Engineer: The site on this RiboL-PSP-HEPN domain-containing protein from Vibrio mixes hydrophobic, polar and charged side chains, mostly on helices. A minibinder has to match that uneven surface and make up for the water it displaces.

The target sequence: MESSAKQGFRFARFMRLLPVGEDKVLVVLKGHLLIEELLSDILTLHLSLDNPLGIKITNNMMFAKKLELCWALSKSTELPDEFWVAIKKLNTIRNKYSHNISPSGIDVTIQDFTCEVERLDPFGYIKDGGDSKFEISISCLYIMLNEQLGALRNS

The starting binder: SEKEAEKLLERFKKFVAGNYFVVKYKHKPNVKKIRKDLFKAFLKQMKKEGVKLSEKDLKEIFNLLFDALVNAESEKDILEALDKALDIIKKAS

Predicted structure:
């Protein structure tokens, strides 16, 4: 069972760790790591039910594989396909920055990501985010995934 | 009732947590200014939604939630803040 306080603490920790007013490289690197923690926790939860091969979710598993598995295991009624597509777009942005200090077209790619998350945003935070839409979009994805982890632990 | 108070507290949590990022990025490392502007937005929204708690109670609840969000070092700190906020809501209803 997972309490509301535990979910709240994960979010409070996320808020302290995600950079404020930093360049987008640092924001995406830290945001990507924080999202990956939740993906790993979701996969670990699924394996805790029945794991005859003794598989463990480690840092050696690629983000893309963790995302693919979480998506395949998800129920579409809880998180829509558009949510997982948005996380995939975040991974693309992070990978572009790891290959190139100044990736061509990166601002358009980031805008595409934030527009996608804005369509999902049940709270409407992104439209008023100004210069911080990227950070707020990552935060919205974290909130939604954190709620999904809590729901899965309580099912 | 208890369930109504819990629902109201959940609305307060979601507003404070969600809008913290919008205000935080506007004021970058100035927690006092973030608190001030977020509380103004909180109070405005709660009045718009017809929440019947006094401004004094709303301020106390807001500060409990805001301090937990910014300062909590453990799950226990979050739980204590939530319990105190819930008590205020219950006494006011």
């Amino acid at each position: 069972m997972e309490s509301s306080a535990k979910q709240g603490f994960r979010f409070a920790r996320f808020m302290r760790l995600l950079p404020v007013g930093e360049d987008k490289v640092l924001v995406v690197l830290k945001g990507h790591l924080l999202i990956e923690e939740l993906l790993s926790d979701i996969l670990t939860l699924h394996l805790s039910l029945d794991n005859p091969l003794g598989i463990k979710i480690t840092n050696n598993m690629m983000f893309a594989k963790k995302l693919e598995l979480c998506w395949a295991l998800s129920k579409s009624t809880e998180l829509p396909d558009e949510f997982w597509v948005a996380i995939k777009k975040l991974n693309t942005i992070r990978n572009k920055y790891s290959h190139n200090i100044s990736p061509s077209g990166i601002d358009v790619t980031i805008q595409d990501f934030t527009c996608e998350v804005e369509r999902l945003d049940p709270f409407g935070y992104i439209k008023d985010g100004g210069d911080s839409k990227f950070e707020i979009s990552i935060s919205c994805l974290y909130i939604m995934l954190n709620e999904q982890l809590g729901a899965l632990r309580n099912s | 009732s208890e369930k109504e108070a819990e629902k109201l507290l959940e609305r307060f949590k979601k507003f404070v947590a969600g809008n913290y990022f919008v205000v935080k990025y506007k004021h970058k490392p100035n927690v006092k200014k973030i608190r001030k502007d977020l509380f103004k937005a909180f109070l405005k929204q709660m009045k718009k939604e017809g929440v019947k708690l006094s401004e004094k109670d709303l301020k106390e609840i807001f500060n409990l939630l805001f301090d937990a969000l910014v300062n909590a070092e453990s799950e226990k700190d979050i739980l204590e803040a939530l319990d105190k906020a819930l008590d205020i809501i219950k006494k006011a209803s």

What happens with N19Q, in the binder's first helix, where the asparagine lies against target Y125?

Analyst: All the structures and binding effects here are predictions, not measurements, and may be mistaken. This design ranks about level with the start, which remains the parent for further mutations. Glutamine offers the same amide on a longer arm and still meets Y125.

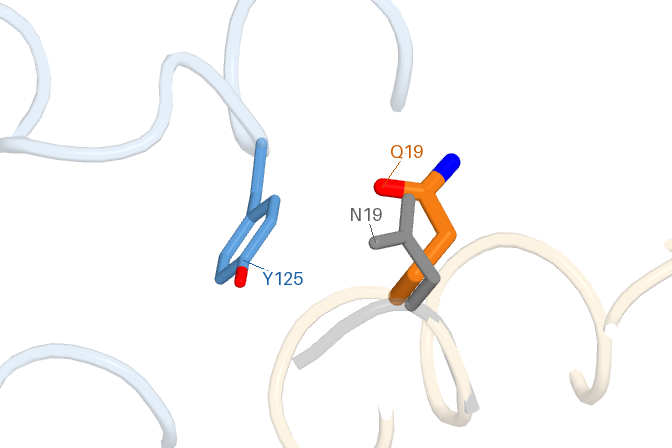
N19Q beside target Y125, with the old side chain gray, the new one orange and the target blue. These views use one predicted model apiece and draw its polar contacts as dashes; the text counts only contacts that most of the models share.

Engineer: In the same helix, binder F21 touches target F11, F14, M15 and S139. What does F21I do?

Analyst: Predicted affinity increases greatly, and this becomes the parent. Isoleucine keeps F11, M15 and S139, and trades target F14 for I136. This largely hydrophobic pocket probably accommodates a compact aliphatic group more easily than a broad, rigid ring.

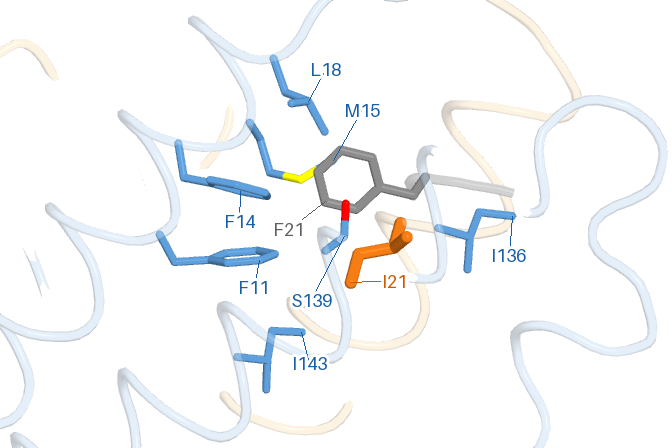
F21I among target F11, F14, M15, I136 and S139.

Engineer: And I21E, replacing that isoleucine among target F11, M15, I136 and S139?

Analyst: It ranks far lower, so I21 stays. Glutamate forms a hydrogen bond with S139 but loses M15 and I136. That bond is unlikely to repay the cost of stripping water from a charge in nonpolar surroundings.

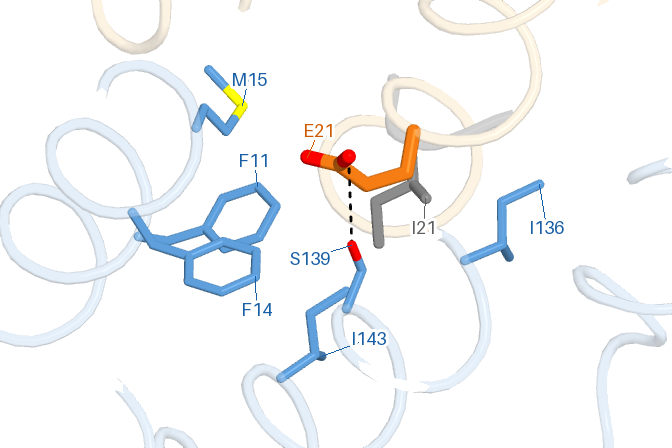
I21E with target F11, M15, I136 and S139.

Engineer: In the binder's fourth helix, E75 touches target K6 and F9, while I78 meets target A5, G8 and F9. How does E75Y with I78M fare?

Analyst: The calculation favors the pair, and both are carried forward. Tyrosine retains its neighbors and adds target E2, while methionine has the same partners as isoleucine. A broader ring or a more flexible chain might cover this target helix better, but neither mutation can be credited alone.

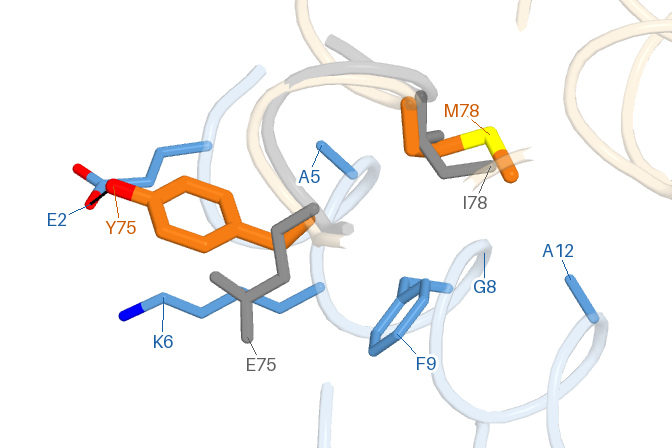
E75Y and I78M with target E2, A5, K6, G8 and F9.

Engineer: What about I21N with S74N? Binder I21 occupies the pocket, and S74, in a loop, only grazes target F9.

Analyst: Computed binding goes down, and the parent is kept. Binder N74 remains marginal. N21 touches target M15 and hydrogen-bonds to S139, but loses F11 and I136. A polar amide in the hydrophobic pocket is the likelier cause, although the mutations are not separated.

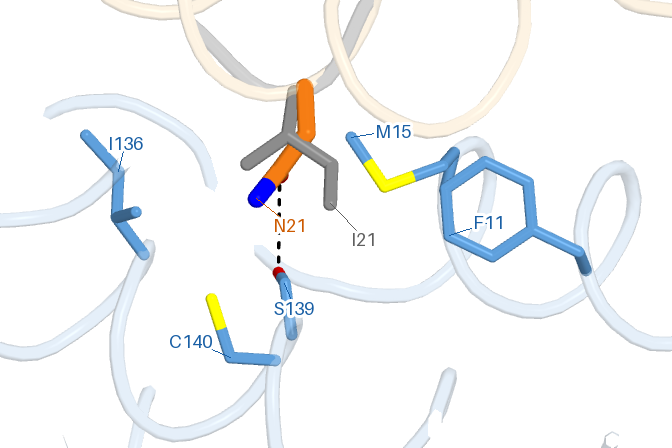
I21N with target F11, M15, I136 and S139.

Engineer: Binder A17, in the first helix, rests against target F11. What follows from A17F?

Analyst: The predicted effect is positive, and F17 joins the parent. The ring keeps F11 and reaches target G8. Glycine has no side chain, so it plausibly leaves a hollow on the helix that phenylalanine can cover and alanine cannot.

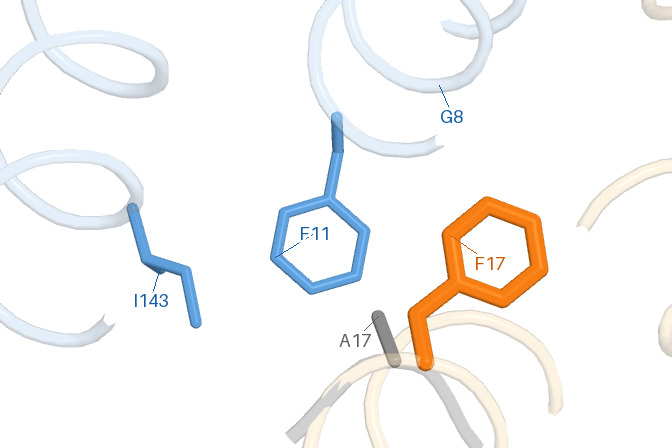
A17F beside target G8, F11 and I143.

Engineer: Binder I21 now contacts target F11, M15, Y125, I136, S139 and I143, and binder loop residue E73 brushes target F9. How does I21M with E73D compare?

Analyst: Predicted affinity is essentially unchanged, so neither is adopted. Methionine keeps those pocket contacts except I143, and the aspartate stays peripheral. The pocket seems to tolerate a flexible nonpolar chain of about isoleucine's size.

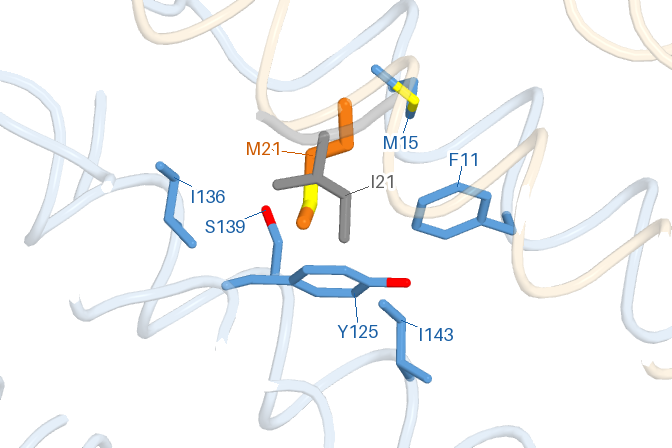
I21M among target F11, M15, Y125, I136, S139 and I143.

Engineer: In the fourth helix, binder L82 lies against target M1, S4 and A5. What does L82F give?

Analyst: About the same rank, and leucine stays. Phenylalanine holds S4 and A5 but gives up M1, so the extra bulk appears to add no useful packing near the start of the target chain.

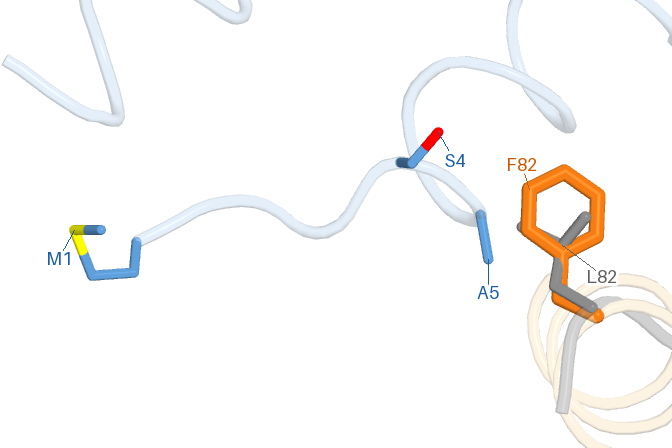
L82F beside target M1, S4 and A5.

Engineer: And L69T, in the binder's third helix, where leucine meets target F11 and A12?

Analyst: It is strongly disfavored by the calculation, and L69 is retained. Threonine touches F11 but no longer A12. Its shorter reach and polar hydroxyl probably leave this nonpolar patch poorly covered, and branching next to the backbone may also suit the helix less well.

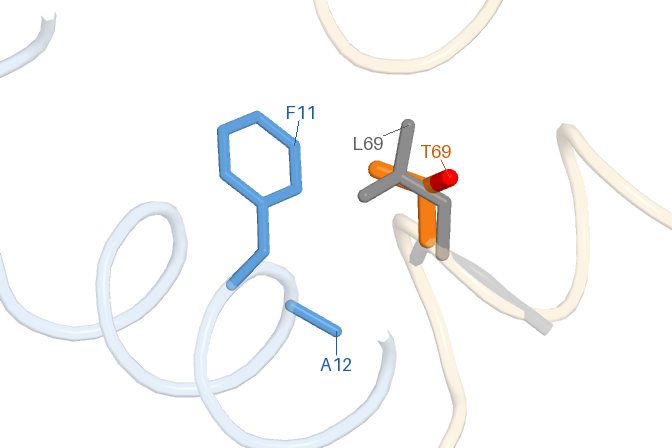
L69T with target F11 and A12.

Engineer: Suppose I21E is combined with A72L. Binder I21 sits in the pocket, while A72, in a loop, hydrogen-bonds through its backbone to target R16.

Analyst: The predicted effect is strongly negative, leaving the parent in place. The binder cannot be positioned reliably on the target, so there are no new contacts to interpret. I21E is already very unfavorable alone and could account for this, which leaves the effect of A72L unknown.

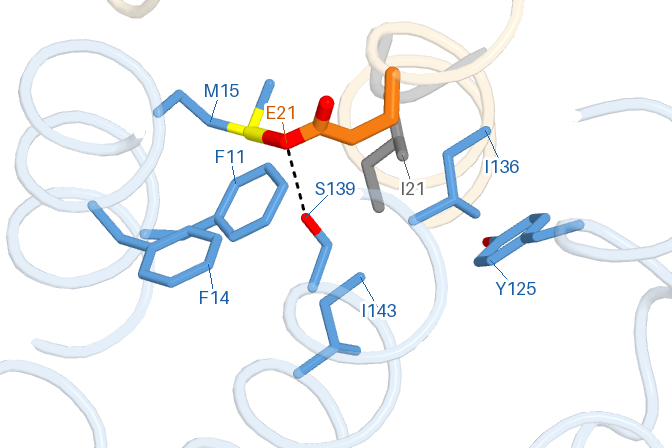
I21E with target F11, M15, Y125, I136 and S139.

Engineer: What about I21V with P29G? That changes the same pocket isoleucine and a binder loop proline with no consistent target contact.

Analyst: This design ranks higher and becomes the parent. Valine keeps target F11, M15, I136 and S139 while dropping Y125 and I143, and glycine just skims target V20. The contacts do not explain the gain. Valine may fit more easily, or glycine may relax the loop, but their effects are not separated.

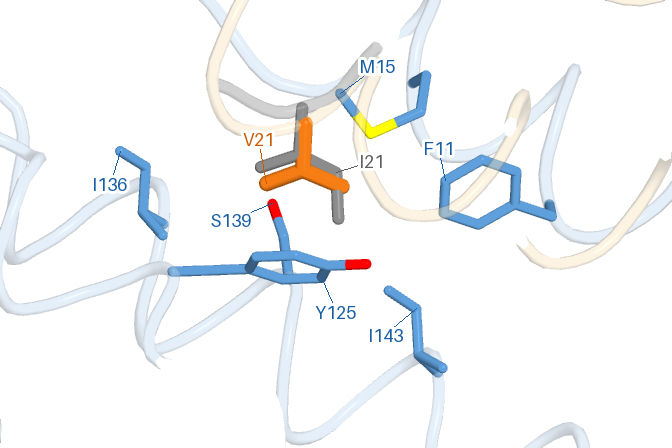
I21V among target F11, M15, Y125, I136, S139 and I143.

Engineer: Binder A72 still has its backbone hydrogen bond to target R16. What does A72S do?

Analyst: Computed binding holds steady, and alanine remains. Serine preserves that bond and adds contact with target F9. A bond made by the main chain can presumably be supplied by either small residue.

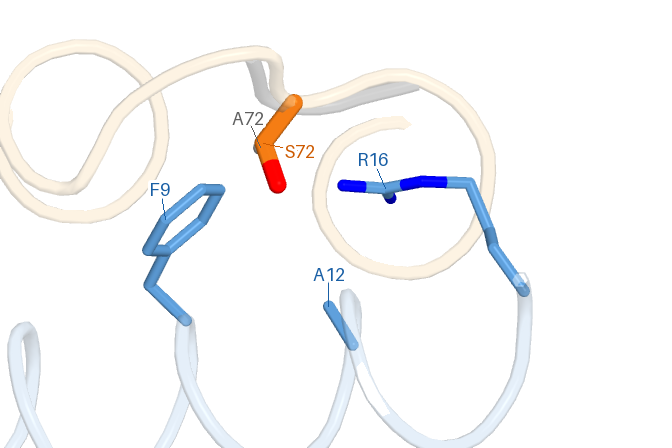
A72S near target F9, A12 and R16.

Engineer: Binder K24, in the first helix, touches target V20 and hydrogen-bonds to the backbone of target M15. Binder M78 covers target A5, G8 and F9. How does K24Y with M78I rank?

Analyst: Roughly level with the parent, which is kept. Tyrosine contacts M15 and V20, with its hydrogen bond going to the V20 backbone. Isoleucine retains A5 and F9 but loses G8. Both mutations may be tolerated, or their effects may cancel.

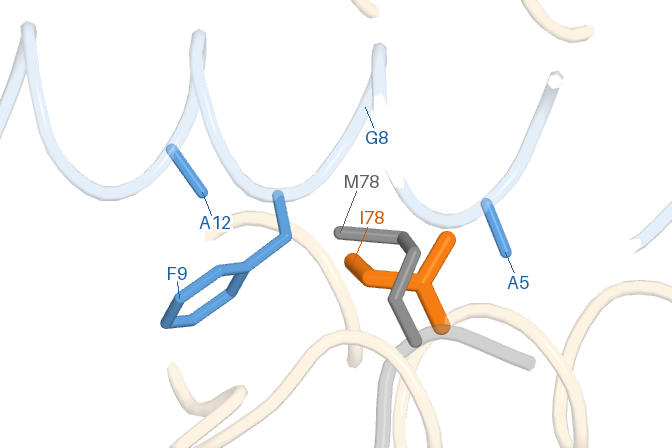
M78I beside target A5, G8, F9 and A12.

Engineer: And V21W with E73L? Binder V21 touches target F11, M15, I136 and S139, while binder E73 hardly reaches target F9.

Analyst: Predicted affinity decreases sharply, and neither is carried forward. Leucine stays at the fringe, while tryptophan keeps valine's partners and adds target Y125 and I143. Touching more residues need not mean fitting better. Crowding is a reasonable inference, consistent with phenylalanine at this position, though E73L may contribute.

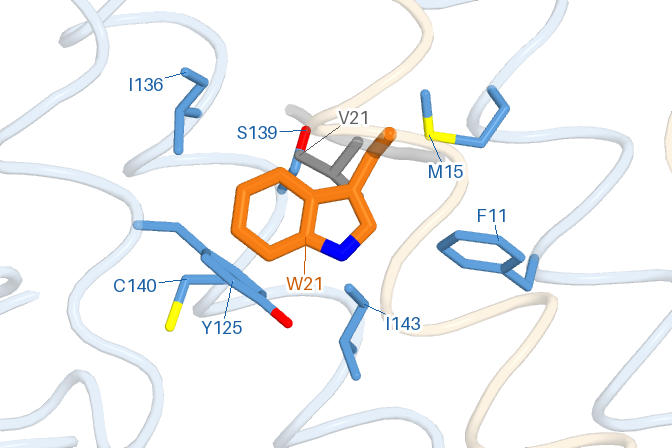
V21W among target F11, M15, Y125, I136, S139 and I143.

Engineer: Binder Y25, in the first helix, meets target V20, S132, E135 and I136 and hydrogen-bonds to the backbone of target P19. Binder Y75 touches target E2, K6 and F9. What about Y25F with Y75E?

Analyst: The predicted effect is neutral, so both tyrosines stay. Phenylalanine loses the hydrogen bond but keeps the packing, and glutamate keeps K6 and F9 without E2. This suggests that the ring matters more than the hydroxyl at binder position 25, and that tyrosine is not essential at 75.

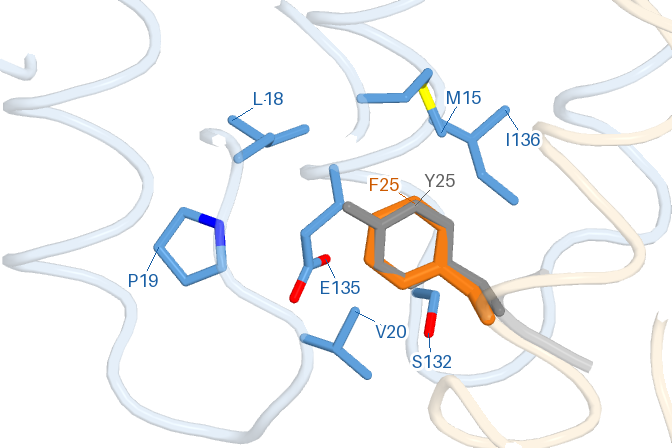
Y25F with target P19, V20, S132, E135 and I136.

Engineer: How does Y20S with L82I fare? Binder Y20, in the first helix, leans on target M15, and binder L82 on target M1, S4 and A5.

Analyst: The calculation shows no clear preference, and the parent stands. Serine makes only glancing contact with target F11 and M15, while isoleucine keeps M1 and A5. Binder K24 gains packing against M15, which may compensate for the missing ring.

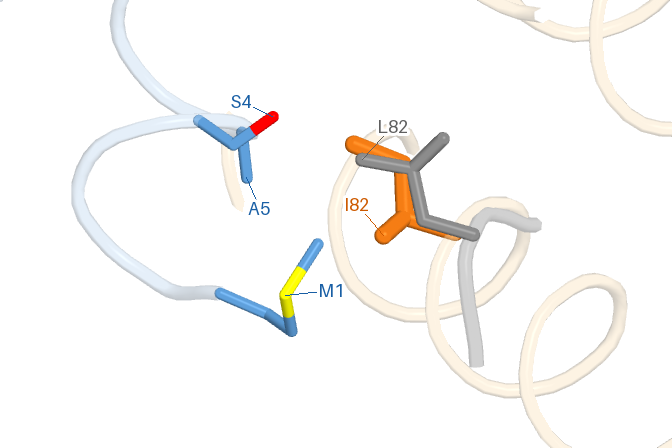
L82I beside target M1, S4 and A5.

Engineer: Binder L9, in the first helix, also touches target M1. What happens with L9A?

Analyst: Computed binding is about the same, and L9 is kept. Alanine has no persistent contact with the target. Chain ends are often mobile, so this contact with M1 may be worth little.

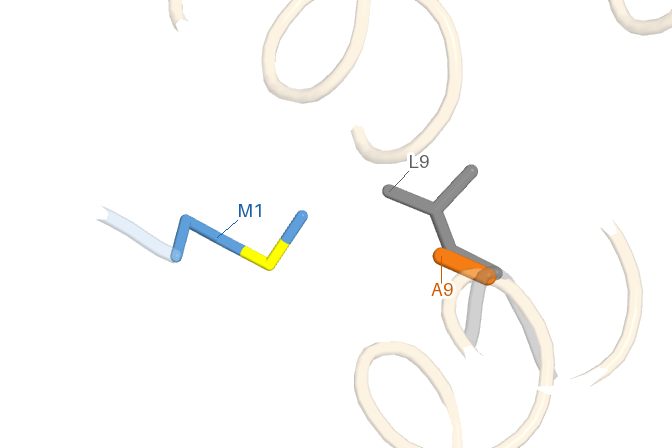
L9A near target M1.

Engineer: Which design ranks highest overall?

Analyst: The parent formed by I21V with P29G. Relative to the start it carries A17F, F21V, P29G, E75Y and I78M. It ranks far higher than the start, and its interface is predicted with confidence.

Its sequence: SEKEAEKLLERFKKFVFGNYVVVKYKHKGNVKKIRKDLFKAFLKQMKKEGVKLSEKDLKEIFNLLFDALVNAESYKDMLEALDKALDIIKKAS

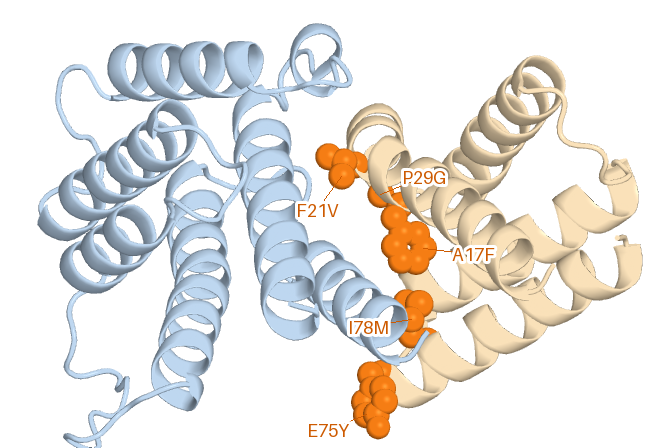
The whole final complex, with the target pale blue, the binder pale orange and side chains that differ from the start as orange spheres.

Engineer: So what does this target want from a binder?

Analyst: The predictions favor hydrophobic side chains of well-matched size around target F11. At binder position 21 that means valine or isoleucine, facing target F11, M15, I136 and S139, with methionine apparently tolerated. They favor phenylalanine over alanine at 17, covering target G8, and leucine over threonine at 69, reaching target A12.

Around that center, binder Y75 and M78 are favored as a pair against target F9 and its neighbors, though each can revert alongside another mutation with little predicted change. Binder G29 is supported only together with V21. The binder backbone at 69, 70 and 72 supplies modelled hydrogen bonds to target R16, while binder positions 9, 19, 20, 24, 25 and 82 tolerate the substitutions tried.

The calculation argues against a negative charge or a large aromatic ring at binder position 21, probably a polar amide there too, and a short polar side chain at 69. On this site, predicted affinity seems to depend more on a comfortable nonpolar fit than on extra contacts or hydrogen bonds.